# Minibinder mutations at a helical patch of a Pseudonocardia acyl carrier protein

The target was an acyl carrier protein from Pseudonocardia, possibly a single domain of a larger chain. The site was a largely helical surface with both hydrophobic and acidic side chains.

Target sequence: MTEPETSALVTIIGKSMGYVLALPPLAPTDDFFGAGGDSGRAMQILSELVVRYGPDDSALAERLHEELVLAMFDDGTPEALAVVIGRY

Starting binder, 67 residues in three helices: NEEEEGEEGVSEEDYEVIFYLLRLLKENGKEEYREEMREIARNAKSFKEFLRELLRLAKRIEAELAA

Predicted structure:
Amino acid sequence: MTEPETSALVTIIGKSMGYVLALPPLAPTDDFFGAGGDSGRAMQILSELVVRYGPDDSALAERLHEELVLAMFDDGTPEALAVVIGRY
Amino acid sequence: NEEEEGEEGVSEEDYEVIFYLLRLLKENGKEEYREEMREIARNAKSFKEFLRELLRLAKRIEAELAA
């Protein structure tokens, strides 16, 4: 069963990525770097996601931040990032 | 000298190196380095250390590809 929070996060992340690039919201499978993103903006987005949706515990938040970097590298899409956040 | 590294700990140019080299590995099917990246994440004591170790890995891989 697909988690409703993950689906909402995909939409939220796509809007954030689009906003940073001055584009409409990115689709769940649109790669941030393919849409014209750079690593500085990518890191800005990841930082904001950890603050907003990550755990309050600083050790867990750092773990999430690390996993988001790996996910952005592997597949920098709203869908991929939402899956990672859903684990925390 | 400033000893304040609490903001990012790794330069913006280092981020570009990390993401570029790691994406190059993905595009060239070098999936075995993925486990090394996860091991770095498991062993890092801080996000700053994690990024530094990723940068070190990326530079090692670059040297290997150049050989």
């Amino acid at each position: 069963m697909t988690e409703p929070e993950t689906s909402a996060l995909v939409t939220i992340i796509g809007k954030s990525m689009g906003y940073v690039l001055a584009l409409p919201p990115l689709a769940p499978t649109d790669d941030f770097f393919g849409a014209g993103g750079d690593s500085g903006r990518a890191m800005q987005i990841l930082s904001e996601l950890v603050v907003r949706y990550g755990p309050d515990d600083s050790a867990l938040a750092e773990r999430l931040h690390e996993e988001l970097v790996l996910a952005m590298f592997d597949d920098g899409t709203p869908e991929a990032l939402a899956v990672v956040i859903g684990r925390y | 000298n400033e000893e304040e590294e609490g903001e990012e700990g790794v330069s913006e140019e280092d981020y570009e190196v990390i993401f570029y080299l790691l994406r190059l590995l993905k595009e060239n099917g070098k999936e075995e380095y993925r486990e090394e990246m996860r091991e770095i994440a498991r062993n890092a004591k801080s996000f700053k250390e994690f990024l530094r170790e990723l940068l070190r890995l990326a530079k090692r891989i670059e040297a290997e590809l150049a050989a």

All structures and changes in binding described here came from computation, not experiment. Each candidate was made from, and compared with, the template, meaning the best design up to that point. Mutations always refer to the binder.

## Helix 1 and the contacts around target Phe73 and Met43

The candidate p.Leu22Glu + p.Arg23Tyr was predicted to impair binding. In the template, binder Leu22 lay against target Phe73, while binder Arg23 formed a salt bridge with target Asp31 and rested on target Phe33. The candidate could not be placed reliably, but a carboxylate suits an aromatic neighbor poorly, and tyrosine cannot supply arginine's charge.

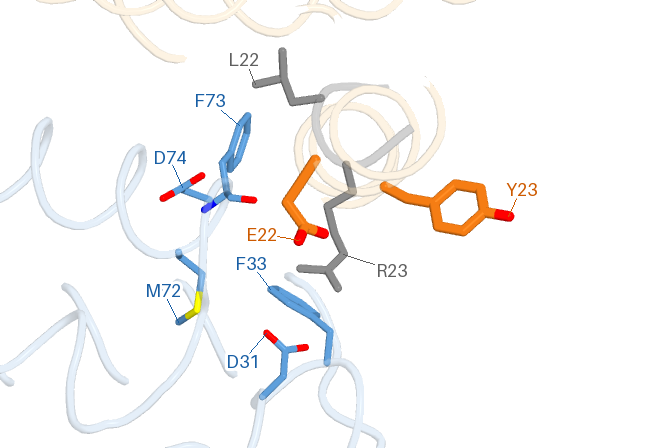
The mutations p.Leu22Glu + p.Arg23Tyr near target Asp31, Phe33 and Phe73, with old side chains gray, new ones orange and target residues blue. Each close-up shows one of several predicted models, with close polar atoms joined by dashes; the description keeps to bonds found in a majority of the models.

Next, p.Tyr15Phe + p.Phe47Asn was computed to be unfavorable. Binder Tyr15 had touched target Ser39 and Met43, and Phe47, in binder helix 3, had covered target Met43, His65, Glu66 and Val69. The new pose was uncertain. Trading that broad ring for a small amide probably cost more than removing a hydroxyl.

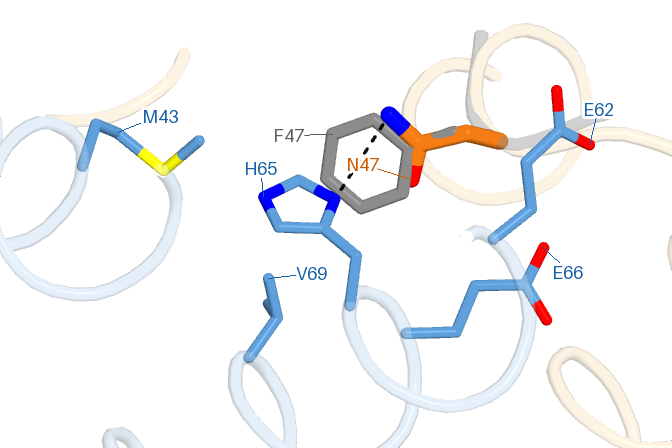
The mutation p.Phe47Asn beside target Met43, His65, Glu66 and Val69.

With p.Glu16Asp + p.Ala41Val, affinity was expected to stay about the same. Binder Asp16 hydrogen-bonded to target Ser39, as glutamate had, and added a backbone hydrogen bond. Binder Val41 met target Leu70, which alanine had only grazed, and binder Arg23 gained a hydrogen bond to the target's Phe73 backbone. These additions brought no clear benefit, and the template stayed.

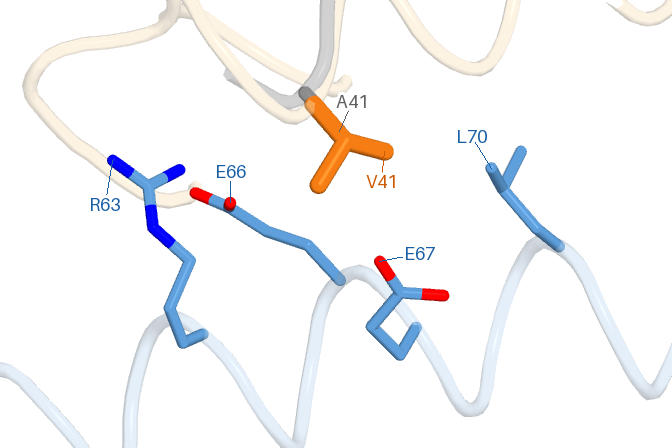
The mutation p.Ala41Val near target Glu66 and Leu70.

For p.Arg34Ala + p.Phe47Glu, the prediction was severely impaired binding. Alanine could not keep binder Arg34's salt bridge to target Asp74, and glutamate brought negative charge where the ring had touched target Val69 and Glu66. Either could explain the lack of a dependable pose.

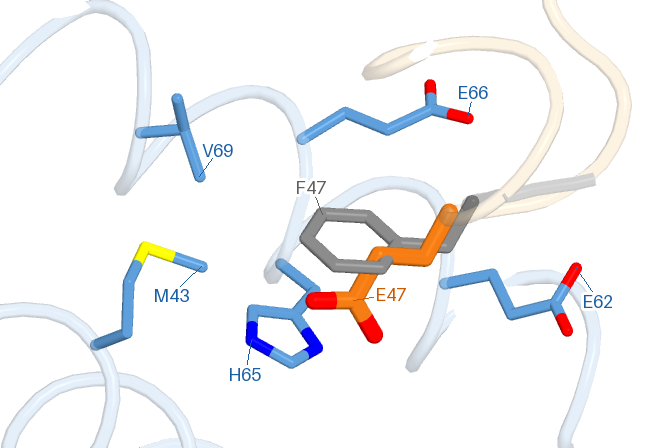
The mutation p.Phe47Glu, laid onto the template's pose, near target Met43, Glu66 and Val69.

The pair p.Leu22Pro + p.Phe50Met was computed to be strongly unfavorable. No trustworthy complex emerged. Proline may have distorted binder helix 1 where it met target Phe73, while flexible methionine may have substituted poorly for binder Phe50 against target Glu66, Val69 and Leu70.

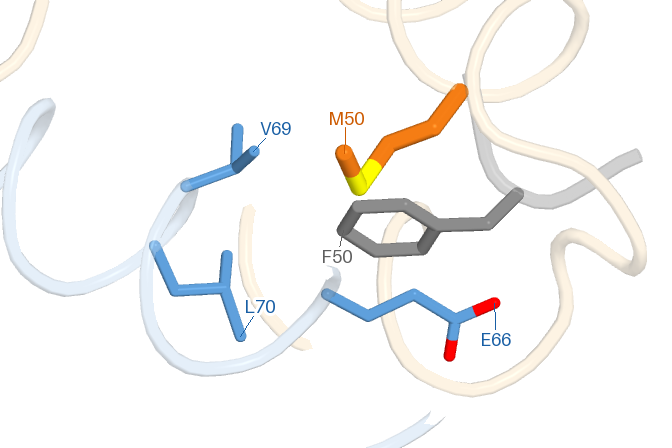
The mutation p.Phe50Met beside target Glu66, Val69 and Leu70.

The candidate p.Leu22Phe + p.Met37Glu was expected to enhance affinity and became the template. Binder Phe22 kept leucine's contact with target Phe73, and binder Ile18, Arg23 and Leu54 now touched that ring too. Glu37, in binder helix 2, retained methionine's contact with Phe73 but lost target Leu70. Fuller enclosure of Phe73 plausibly explained the gain, though neither mutation was tested alone.

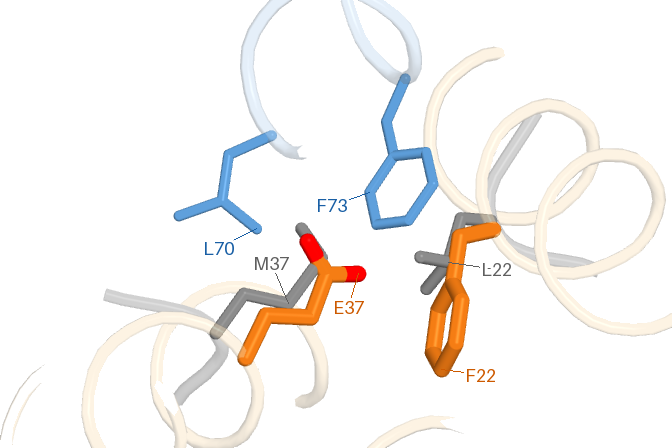
The mutations p.Leu22Phe + p.Met37Glu around target Leu70 and Phe73.

## The Ser39 edge and the flanking contacts

The combination p.Glu12Leu + p.Glu16Val was predicted to impair binding sharply. Binder Glu12 had only brushed target Ser39, while binder Glu16 made a backbone hydrogen bond with it and sat near the like-charged target Asp38. The pose became unreliable despite removal of that repulsion. Hydrophobic side chains may have suited this polar edge poorly.

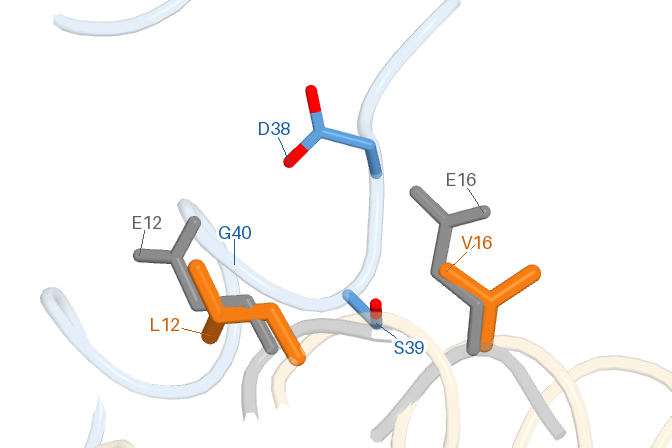
The mutations p.Glu12Leu + p.Glu16Val near target Asp38 and Ser39.

For p.Tyr15Ile + p.Arg23His, affinity was expected to fall steeply. Binder Ile15 kept tyrosine's contact with target Met43 and added Ser39. Binder His23, however, held no stable contact, whereas arginine had bridged to target Asp31, lain against Phe33 and Phe73, and hydrogen-bonded to the Met72 backbone. Histidine, shorter and mostly neutral, was the likelier cause.

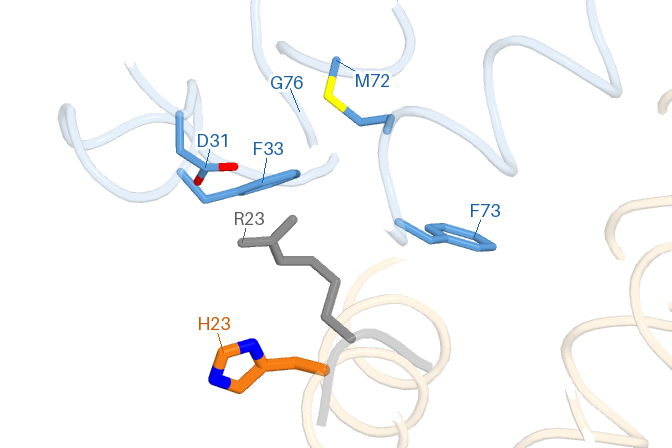
The mutation p.Arg23His near target Asp31, Phe33, Met72 and Phe73.

Although chemically conservative, p.Glu12Asp + p.Phe47Tyr was computed to be highly unfavorable, leaving no credible pose. Binder Glu12 had scarcely reached target Ser39, so suspicion fell on binder position 47, where the snug fit against target Met43 and Val69 might not have accommodated a hydroxyl.

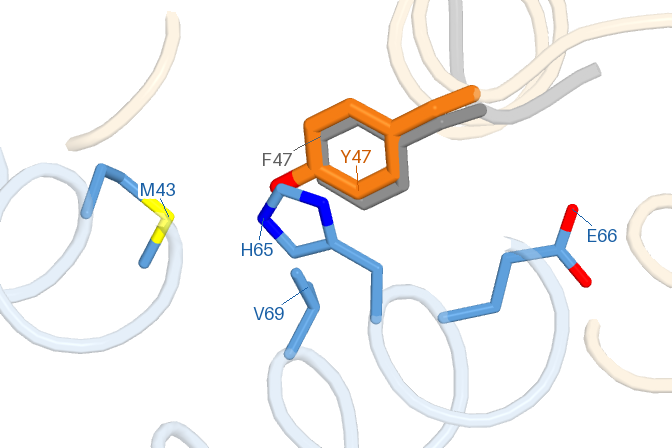
The mutation p.Phe47Tyr beside target Met43, His65, Glu66 and Val69.

With p.Lys45Arg + p.Phe50Asn came a large predicted loss of binding. Lys45, in a binder loop, had made only glancing contact with target Glu62, and arginine preserved its charge. The unresolved pose more likely reflected small, polar asparagine replacing the ring against target Val69 and Leu70.

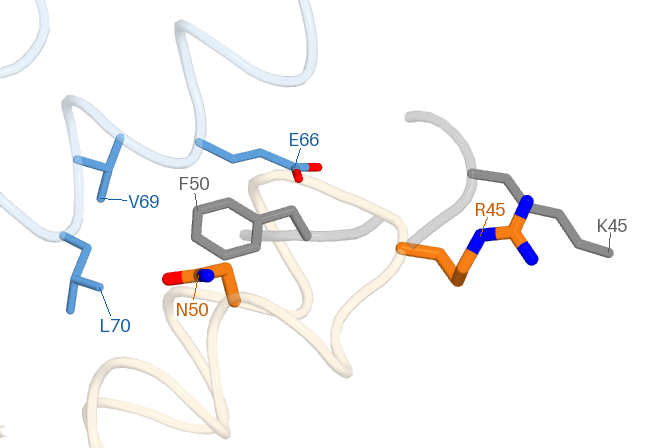
The mutations p.Lys45Arg + p.Phe50Asn with target Glu66, Val69 and Leu70.

The candidate p.Tyr15Ile + p.Asn28Gln was predicted to improve binding, and both mutations were carried forward. Binder Ile15 touched target Met43 as tyrosine had, and binder position 28 made no lasting contact before or after. Binder Glu16 no longer sat near target Asp38, possibly easing repulsion, though binder Arg23 lost its hydrogen bond to target Met72. The earlier Ile15 candidate had also shed that repulsion, so its poor showing pointed further toward binder His23.

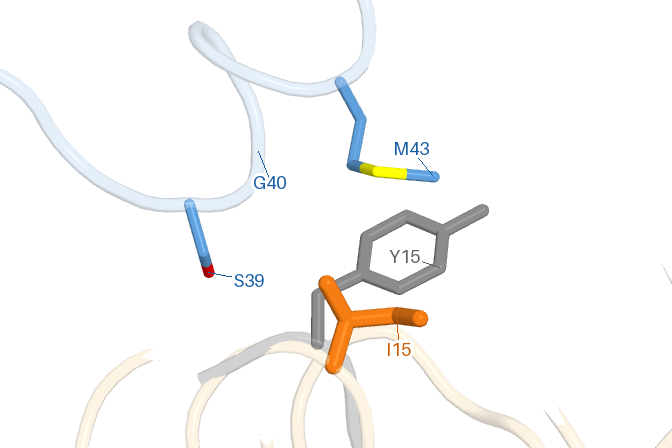
The mutation p.Tyr15Ile near target Ser39 and Met43.

The exchange p.Asp14Glu + p.Glu16Asp was computed to be roughly neutral and was not kept. Binder position 14 remained without a steady partner, while binder Asp16 turned glutamate's marginal contact with target Ser39 into a hydrogen bond. Such an edge bond may have been worth little against competing water.

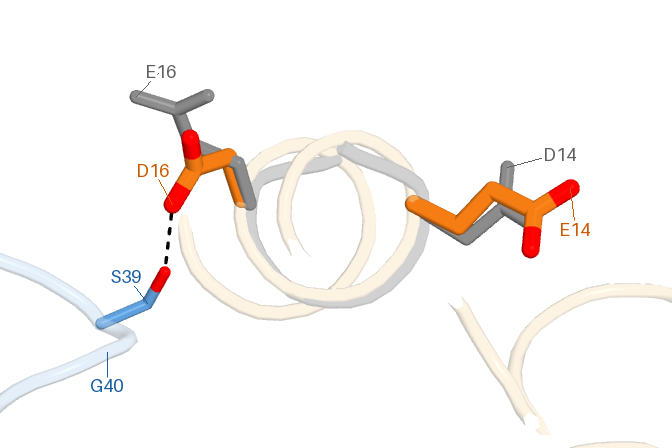
The mutations p.Asp14Glu + p.Glu16Asp near target Ser39 and Gly40.

## The Phe33, Phe73 and Leu70 surface

The pair p.Arg23Val + p.Ala44Trp was expected to reduce affinity greatly. Valine had neither the charge to pair with target Asp31 nor arginine's reach across target Phe33 and Phe73. Tryptophan may also have crowded the binder loop, where alanine had just skimmed target Arg63 and Glu66. Without a reliable pose, these explanations remained tentative.

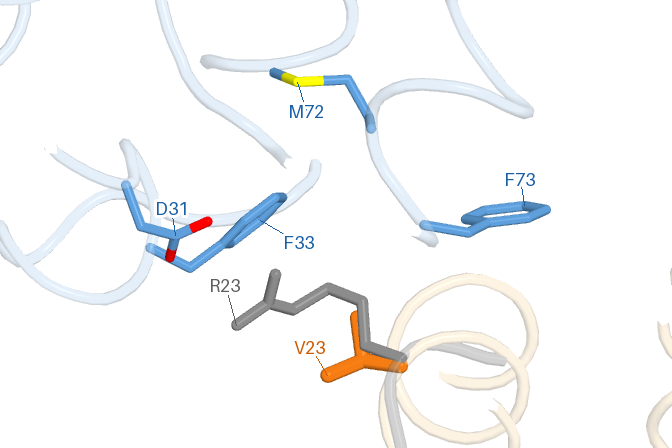
The mutation p.Arg23Val, laid onto the template's pose, near target Asp31, Phe33 and Phe73.

For p.Glu12Asn + p.Phe22Ile, the computed effect was very unfavorable. Binder position 12 had no stable contact in either form, and binder Ile22 still touched target Phe73. The contacts did not explain the loss, although β-branched isoleucine may have fitted the helix and the target ring less well than phenylalanine.

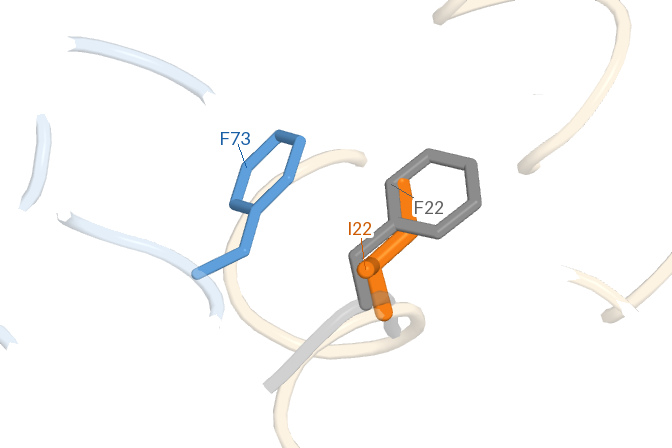
The mutation p.Phe22Ile beside target Phe73.

Binding was predicted to be heavily impaired by p.Glu12Lys + p.Phe19Pro. Binder position 12 again made no steady contact. Binder Phe19 had spanned target Phe33, Ser39, Met43, Met72 and Phe73, but proline reached only the two phenylalanines. Binder Arg23 slipped off both rings, binder Lys26 lost its packing against target Asp74, and binder Glu16 returned near target Asp38. A new backbone hydrogen bond between binder Ile15 and target Ser39 apparently could not offset the missing ring and a probably strained helix.

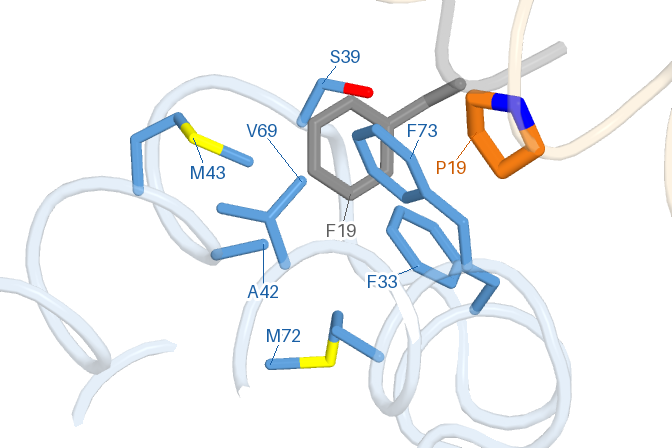
The mutation p.Phe19Pro among target Phe33, Ser39, Met43, Met72 and Phe73.

The candidate p.Glu27Arg + p.Glu37Leu was expected to enhance affinity and replaced the template. Binder Leu37 touched both target Leu70 and Phe73, whereas glutamate had reached only Phe73, suggesting a better hydrophobic fit. Binder position 27 had no steady contact either way, but its charge reversal might have helped near an acidic target. The gain came despite binder Phe19 losing target Met72 and binder Lys26 losing its hydrogen bond to the target's Asp74 backbone.

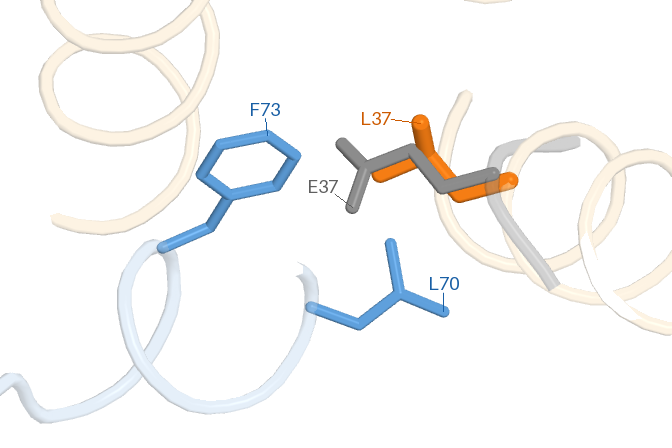
The mutation p.Glu37Leu beside target Leu70 and Phe73.

## The whole interface

The best design carried p.Tyr15Ile + p.Leu22Phe + p.Glu27Arg + p.Asn28Gln + p.Glu37Leu relative to its lineage, with position 37 having begun as methionine. It had a confidently modelled interface and was predicted to bind far better than the starting binder.

Final sequence: NEEEEGEEGVSEEDIEVIFYLFRLLKRQGKEEYREELREIARNAKSFKEFLRELLRLAKRIEAELAA

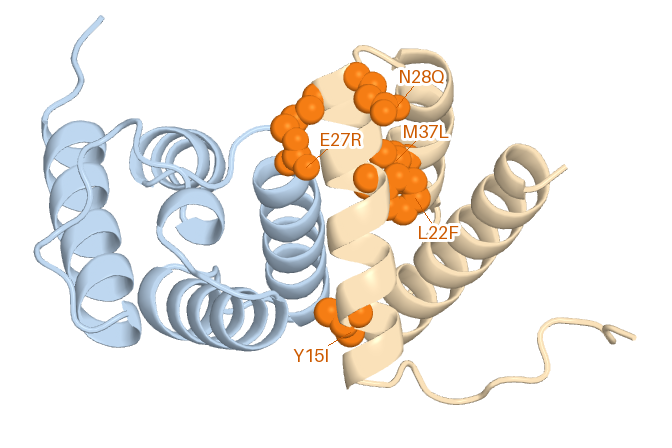
The final complex, with the target pale blue, the binder pale orange and side chains differing from the start as orange spheres.

Because mutations always came in pairs, preferences at single positions remained inferences. The predictions favored enclosing target Phe73 with binder Ile18, Phe19, Phe22, Leu37 and Leu54. They also favored phenylalanine at binder positions 47 and 50, over target Val69 and its neighbors, with binder Ile15 and Leu51 against target Met43. At the rim, they supported keeping binder Arg23 and Arg34 paired with target Asp31 and Asp74, and binder Lys26 alongside Asp74.

The predictions argued against proline in binder helix 1, replacing the interface phenylalanines even conservatively, and giving up Arg23. Every candidate that altered binder Glu12 also fared badly, though always alongside another suspect mutation. Extra hydrogen bonding to target Ser39 offered little, and the computed preference was for close hydrophobic packing bordered by positive charge.